The binder covered a mostly helical surface of a LuxR family two-component transcriptional regulator from Actinomycetospora. Part of that surface came from the N-terminal portion of the chain and part from helices near the C-terminus, with exposed leucines and valines lying among charged side chains. The binder was a 74-residue minibinder of three helices. All structures and outcomes described here were predicted by computation, and none was measured.

Target sequence: MSREAYQDAERQEFLGGTMELIIGGRGTLLTDLLESTLCAQGHRVALGPAGREGLAAVVATVRPAVVIADHLGDADRDVAGFVRALHAAGGGRTAVVVLTSDAHRASVEGAINAGARGYLHRSHGVDSLLRALRRVAAGETVVSAPRAPLDQDPAGAQARRLVSLLTDRELECLALLVEGVSTREMERRLGIATLTVRSHVQSMLSKLGVHSRLEAASLAVRHDLLGARALPSRAG

Starting binder: SDDDEDFAIDLLLLLYDRYEKSTDEERRARLAEILYRLYRKVTAEESPTGRELKKVARVMIGFIEADERERRRR

A model of the two together, with the target as the first chain:
């Protein structure tokens, strides 16, 4: 192996490489979101059908680096058979990744024995999926078990603690963000200058530990942090 | 909300982050078009499942529309 070929391989791995992926389950909202997100990360992504035979036919034709089986038909529950079909269709060139929200852990051994390179539970979140795809592309086998259910709501409890640190103005800004209100409309509704609104919003994002207005609004929606629709008394 | 709804919201947030941080006007326009398409699909379902996702998507569209109005004024 030449030194130049070795250097090229290391450089590709360091940069994270563009992957060709197929996602099974065309027509679902979740697969559309996943496709769009992976495309935005720089990958070449296509959607395939949900059914075993249809997806296998696409894999056999395309021979992608990775196929994500985002379908686990609970009626059949033959995850091993599904994986085996995709693995065979790929002809040794395609890593099969199962993405599931199913709590049944018994399928893990069957999927791995059938040739899966990834068995990933959605409860670990999107960042975990993205890291796992890179590891699978590098030749690793990655398994994540379902996270244990929690009796308490620690994410919600933390979010409520963080919201308690907001000033009244910051809380008003959060309420307006949840309504989808622009910074300009916030100025009008709150009766304060643009720089002051931006300062309140930036402080609120920092206190909540989030990086964008949408992330802050999402936190408030997912954990019902506001409860009431607060409108400022000083409109326009 | 369940794992599927949370996973979908996280995907939407990541995609929106790419839109918000994009400085290339053509890329930004393409991302906005994708986000509008996804929003329409999210809100077309009448199911009570995905209520939080629908709310987040509506907020997102409000932000995008406001941003686009600001750009036209400049």
């Amino acid at each position: 192996m030449s030194r130049e070929a070795y250097q090229d391989a290391e450089r590709q791995e360091f940069l994270g490489g563009t992957m060709e992926l197929i996602i099974g389950g065309r027509g679902t909202l979740l697969t559309d979101l996943l496709e769009s997100t992976l495309c935005a990360q720089g990958h070449r992504v296509a959607l395939g059908p949900a059914g075993r035979e249809g997806l296998a036919a696409v894999v056999a034709t395309v021979r992608p680096a990775v196929v994500i089986a985002d379908h686990l038909g609970d009626a059949d529950r033959d995850v091993a058979g599904f994986v085996r079909a995709l693995h065979a269709a790929g002809g040794g060139r395609t890593a099969v990744v199962v993405l599931t929200s199913d709590a049944h852990r018994a399928s893990v051994e069957g999927a791995i024995n059938a040739g899966a390179r990834g068995y990933l539970h959605r409860s670990h979140g999107v960042d975990s999926l993205l890291r796992a795809l890179r590891r699978v592309a590098a030749g690793e086998t990655v398994v994540s078990a379902p996270r244990a259910p929690l009796d308490q709501d620690p994410a919600g409890a933390q979010a409520r603690r963080l919201v308690s640190l907001l000033t009244d103005r910051e809380l008003e800004c959060l309420a307006l963000l949840v309504e989808g209100v622009s910074t300009r409309e916030m100025e009008r509704r709150l009766g304060i200058a643009t720089l002051t609104v931006r300062s309140h919003v930036q402080s609120m994002l920092s206190k909540l530990g989030v990086h964008s207005r949408l992330e802050a609004a999402s936190l408030a929606v997912r954990h019902d942090l506001l409860g009431a629709r607060a409108l400022p008394s000083r409109a326009g | 909300s369940d794992d599927d709804e949370d996973f979908a919201i996280d995907l939407l947030l990541l995609l929106y982050d790419r839109y918000e941080k994009s400085t290339d006007e053509e890329r930004r326009a393409r991302l906005a078009e994708i986000l509008y398409r996804l929003y329409r699909k999210v809100t077309a379902e009448e199911s009570p499942t995905g209520r939080e996702l629908k709310k987040v998507a509506r907020v997102m569209i409000g932000f995008i529309e406001a941003d686009e109005r600001e750009r036209r004024r400049r």

The first candidate was D6E/R27K/F63H. Binder D6 formed a salt bridge and a backbone hydrogen bond with target R222, R27 grazed target A40, and F63, on helix 3, rested against target L177, G180, R213 and L214. The calculation strongly disfavored the combination. E6 kept only the salt bridge, while H63 hydrogen-bonded to the backbone of L177 but left G180. A polar ring may suit this largely nonpolar patch poorly, though no replacement was tested alone.

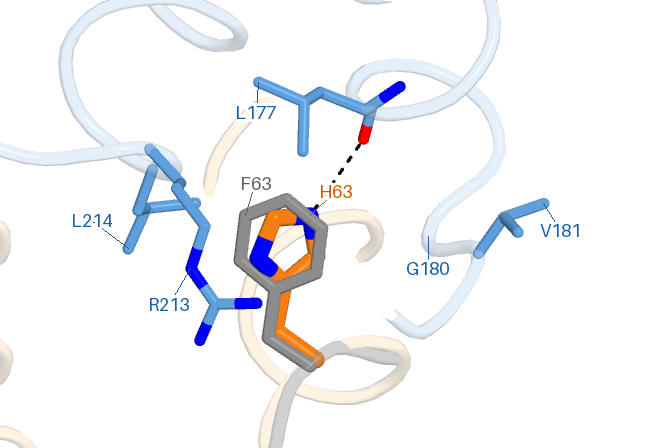
F63H near target L177, G180, R213 and L214, with the old side chain gray, the new one orange and target residues blue. Here and below, any dashes link polar atoms that lie close in one sampled model; the text counts only contacts that most of the models share.

F7I altered a helix 1 phenylalanine that lay among target L99, R122, G125, V126 and L129. The calculation was indifferent, so the starting design stayed. I7 kept R122 and V126 and reached target L30, suggesting that a smaller hydrophobic side chain could serve here.

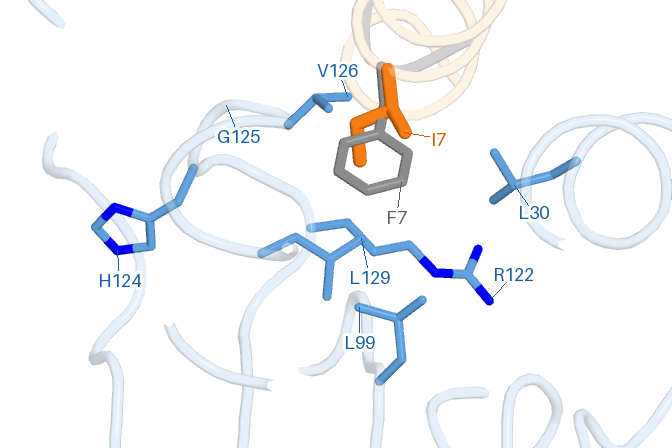
F7I among target L30, L99, R122, V126 and L129.

Next came D10Y. Binder D10 touched target V126 and formed a salt bridge with target R222. This replacement was heavily disfavored. Y10 still met V126, but the salt bridge disappeared, as did binder D6's backbone hydrogen bond to R222. Losing the negative charge beside that arginine was the likely cost, perhaps compounded by the ring's bulk.

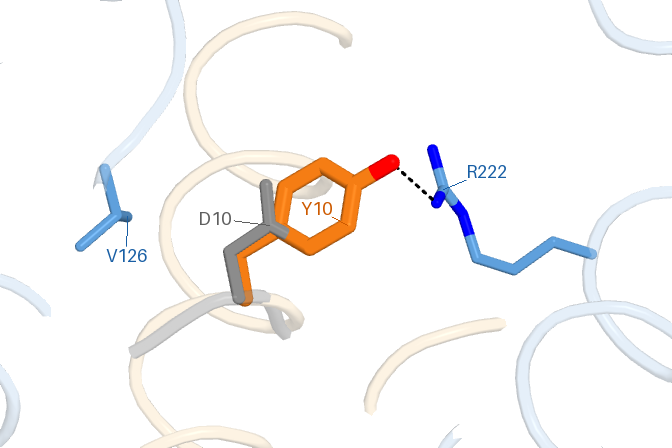
D10Y beside target V126 and R222.

D4E/F7R/L11Y changed one face of helix 1. Binder D4 bonded to target S101 and R122, F7 occupied the site just described, and L11 sat against target L33, L34, T37 and V126. The calculation disfavored it by a wide margin. The binder shifted, and none of the new residues held a steady contact. Bringing a charge and a large polar ring onto a hydrophobic surface probably contributed.

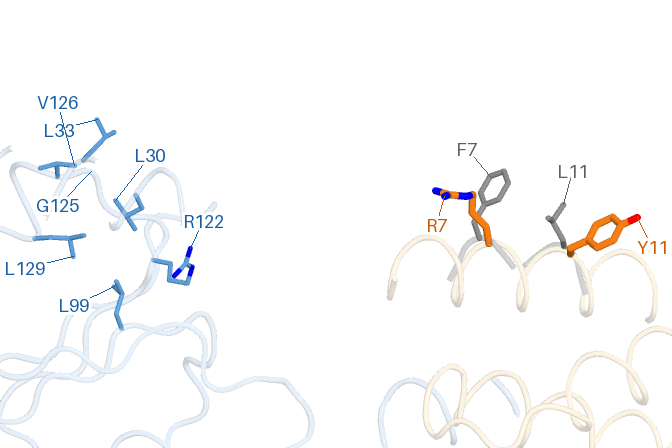
F7R and L11Y with target L33, L99, R122, V126 and L129.

In L13V, the outgoing leucine touched target L214, E215 and S218. The calculation favored this candidate, and it became the best design so far. V13 kept L214 and E215 while withdrawing from S218. The shorter side chain may have let helix 1 settle more comfortably, although the contacts alone did not explain the gain.

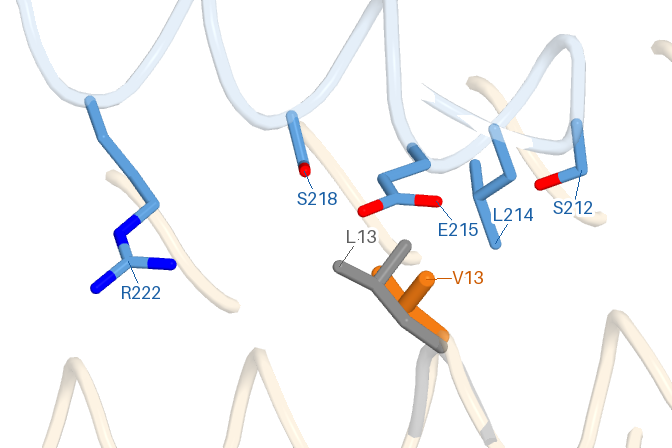
L13V facing target L214, E215 and S218.

Y16F/R18A/R30A was built on that design. Binder Y16 hydrogen-bonded to target R213 and leaned on L214, R18 bonded to the backbone of target A40, and R30 had no steady partner. The calculation showed no real preference, and the replacements were dropped. F16 retained L214, and binder R27 took over the bond to A40, which may have offset the loss of R18.

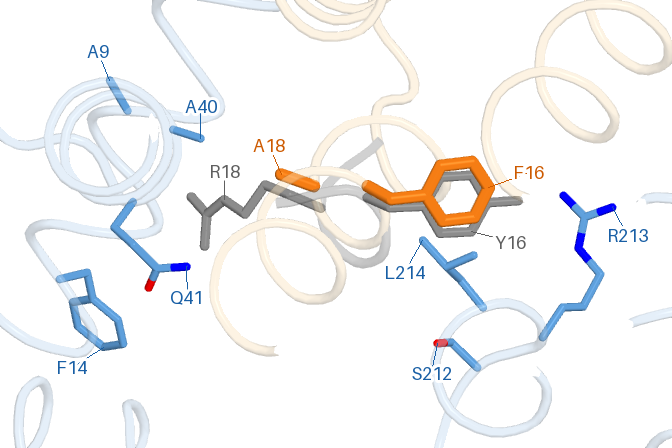
Y16F and R18A near target A40, R213 and L214.

A8K/D17N/A66P involved residues with light contacts: binder A8 skimmed target L30 and L33, D17 skimmed target H211 and S212, and A66 touched target S182. It was strongly disfavored by the calculation, which found no reliable placement for the binder. With no contacts to read, the cause was uncertain. Lysine might have crowded the leucines, or proline might have distorted helix 3.

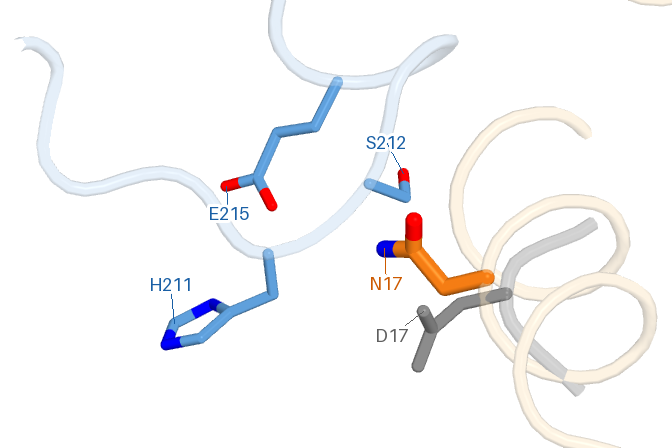
D17N near target H211, S212 and E215, with the variant overlaid on the earlier design's pose.

The following candidate was L11F/L31M/K41Y. Binder L11 lay in its site by target L33 and V126, L31 had no steady contact, and K41 touched target L29 and paired with D32. The calculation came down firmly against it. F11 lost target L34 and T37, nearby binder F7 slipped off target L99 and R122, and Y41 offered D32 only a hydrogen bond. Crowding and the lost charge pair could both have mattered.

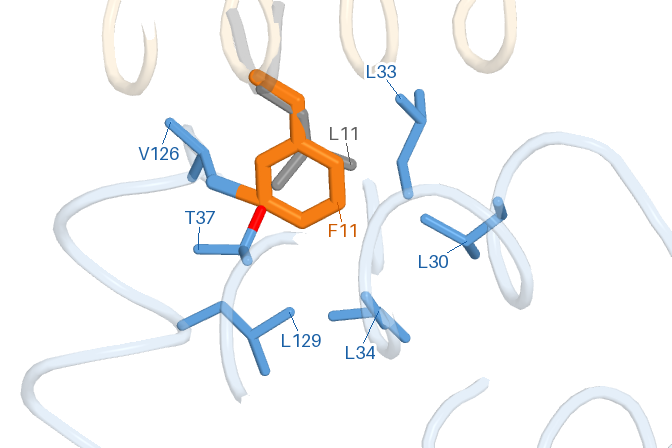
L11F among target L33, L34, T37 and V126.

R18T/E52N/V59A spanned helices 1 and 3. Binder R18 bonded to target A40, E52 lay against target V221 and R222, and V59 against target V178 and L214. This set was favored by the calculation and joined L13V in the best design so far. T18 still touched A40, with binder R27 supplying the backbone bond. N52 kept V221, and A59 only brushed its surroundings. Smaller side chains may have allowed a closer fit, but the contacts gave no clear reason and no single replacement could be credited.

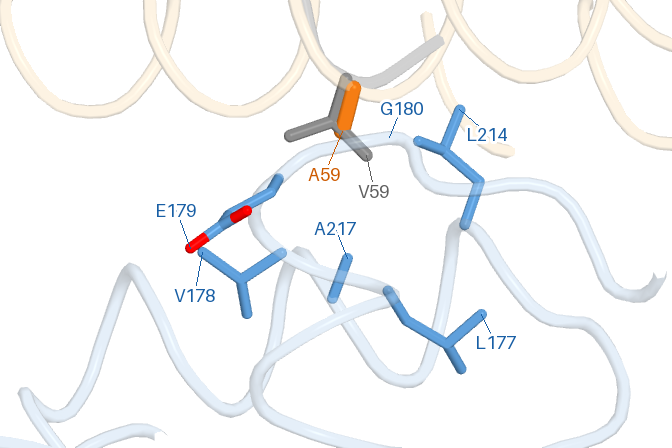
V59A near target L177, V178, L214 and A217.

K41R exchanged the helix 2 lysine that formed a salt bridge with target D32. The prediction scarcely moved, and lysine stayed. R41 preserved the bridge and touched target L29, so either positive side chain appeared adequate.

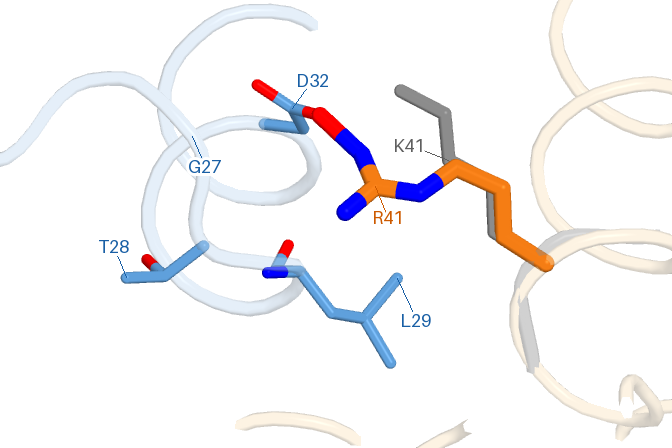
K41R beside target L29 and D32.

D17N was then tried alone. Binder D17 by now hydrogen-bonded to target S212 and sat near the like charge of target E215. The calculation neither favored nor disfavored it, and it was not kept. N17 retained the bond without the charge, implying that the repulsion cost little. It also made D17N an unlikely culprit in the earlier A8K/D17N/A66P candidate.

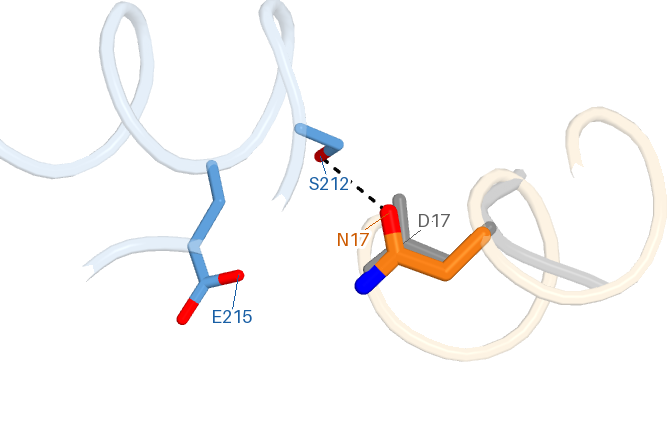
D17N next to target S212 and E215.

In L31M/L38Q/E70Q, binder L38 had rested on target D32 and L33, while L31 and E70 only grazed target A40 and R184, respectively. The result was sharply disfavored. The binder moved, and Q38 bonded to the backbone of target E179, on a different part of the surface. Removing hydrophobic cover from L33 plausibly helped unseat it.

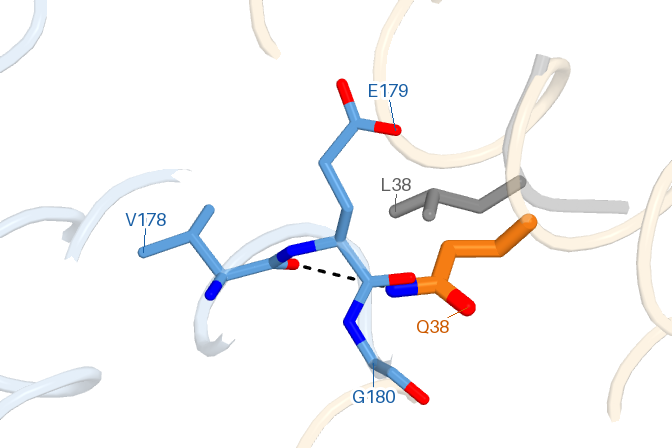
L38Q near target V178, E179 and G180, with the earlier binder overlaid on the new pose.

L11F by itself replaced the leucine that touched target L33, L34, T37 and V126 and made a backbone hydrogen bond with T37. The calculation disfavored it. F11 reached the same residues, but that bond was gone, and binder T18 lost contact with target A40. The rigid ring may have been too bulky for the helix to lie as before.

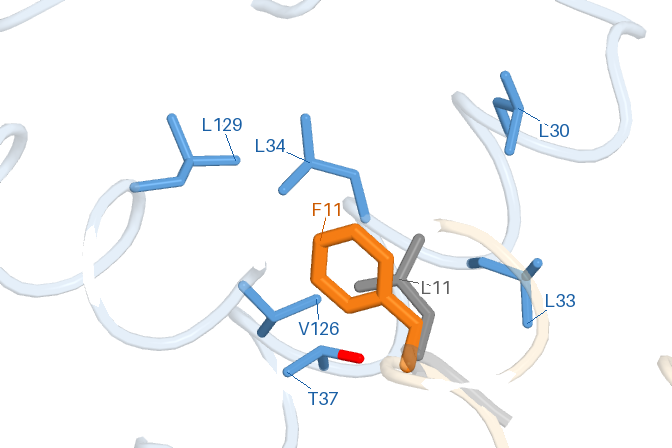
L11F with target L33, L34, T37 and V126.

D4Q/L11M/R73Y changed the same leucine, together with binder D4, paired with target R122, and R73, which lay near the like charge of target R184. The calculation rated it about level, and nothing was carried forward. Q4 touched target L30 instead, Y73 had no steady contact, and M11 kept L33, L34 and V126 while losing T37. Flexible methionine seemed to fit better than an aromatic ring, although the other replacements could have masked a cost.

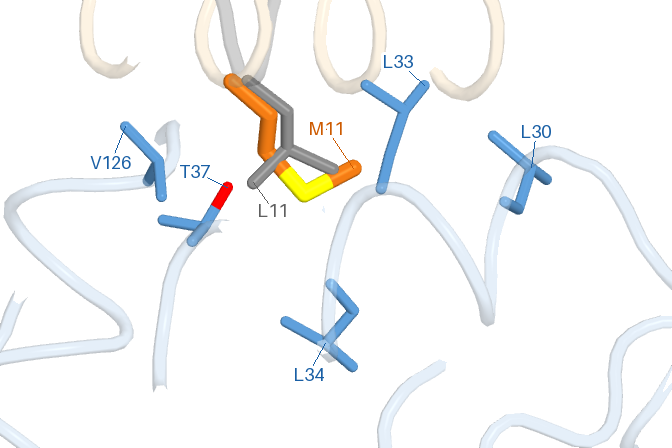
L11M among target L33, L34, T37 and V126.

Then came L12M/Y16R/D17P. Binder L12 touched target L33, Y16 engaged target R213 and L214, and D17 bonded to target S212. The calculation weighed heavily against this candidate. M12 left L33, P17 lost its partner, and R16 put a positive charge beside R213, whose salt bridge with binder E20 vanished. Repulsion and a proline within helix 1 were both plausible causes.

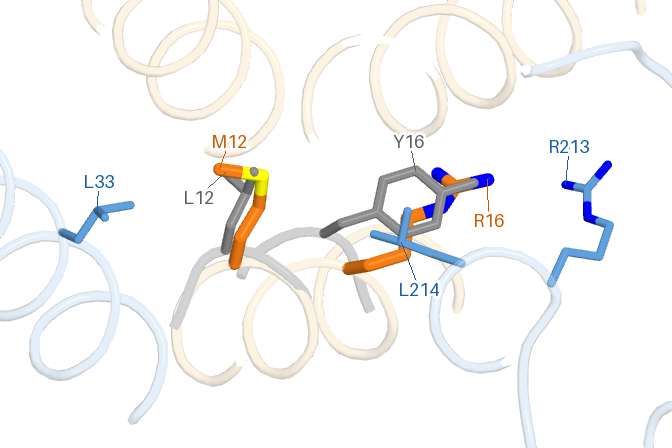
Y16R and L12M near target L33, R213 and L214.

V13A shortened the valine lying against target L214 and E215. It was disfavored by the calculation. A13 made only faint contact, and binder I9 and D17 lost their holds on target R222 and S212, respectively. Since valine had also surpassed leucine, this position appeared to want an intermediate size.

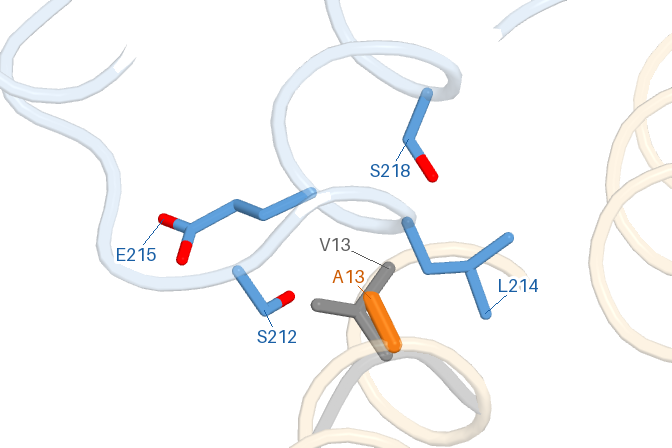
V13A facing target L214, E215 and S218.

V13K/Y16E/T18V replaced that valine along with binder Y16, bonded to target R213, and T18, which touched target A40. The calculation disfavored it severely. K13 extended to target S218 and brought its charge near R222. E16 stayed on L214 without bonding to R213, and V18 kept A40. Charged groups beside the nonpolar L214, and repulsion from R222, probably contributed.

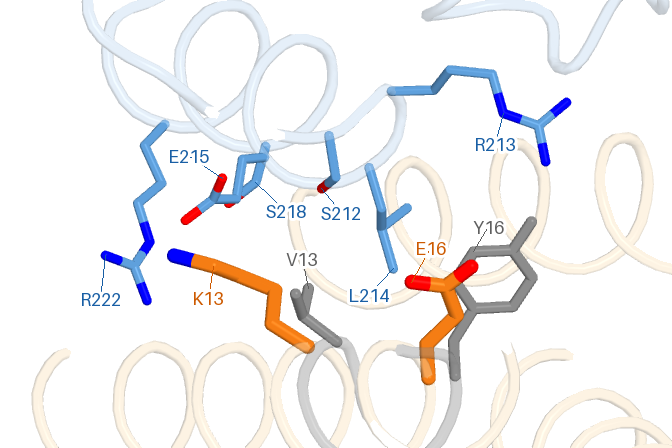
V13K and Y16E near target R213, L214, E215 and R222.

I34T changed a helix 2 isoleucine that only just reached target S36. The calculation registered essentially no difference, and isoleucine remained. T34 made the same glancing contact, as might be expected at the rim of an interface.

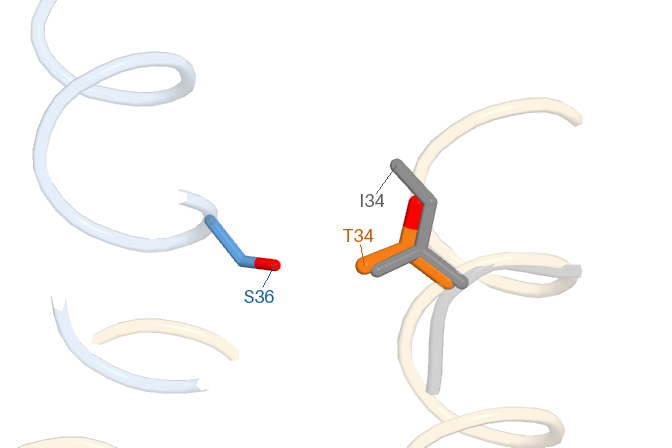
I34T beside target S36.

The best design overall carried L13V/R18T/E52N/V59A. The calculation strongly favored it over the starting binder and modelled its interface with confidence.

Final binder: SDDDEDFAIDLLVLLYDTYEKSTDEERRARLAEILYRLYRKVTAEESPTGRNLKKVARAMIGFIEADERERRRR

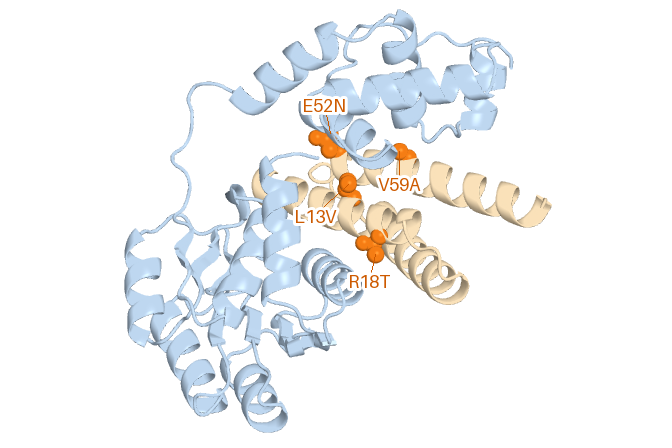
The final complex, with the target pale blue, the binder pale orange and side chains that differ from the start as orange spheres.

The predictions favored a binder that covered both hydrophobic areas of this surface with well-fitted side chains. Around target L33 and V126, that meant phenylalanine or isoleucine at binder position 7, leucine or perhaps methionine at 11, and probably leucine at 38. Around target L214, it meant valine at binder position 13 and, on less direct evidence, aromatic rings at 16 and 63. The smaller T18, N52 and A59 were favored as a group.

Among charges, the predictions best supported binder D10 opposite target R222. Lysine or arginine served at binder position 41 opposite target D32, and binder E20 and D67 paired with target R213 in the final model. They argued against tyrosine at binder position 10, an aromatic ring at 11 and alanine at 13. From combined replacements only, they also cautioned against prolines within the helices, polar groups on the hydrophobic patches, and positive charges beside target R213 or R222.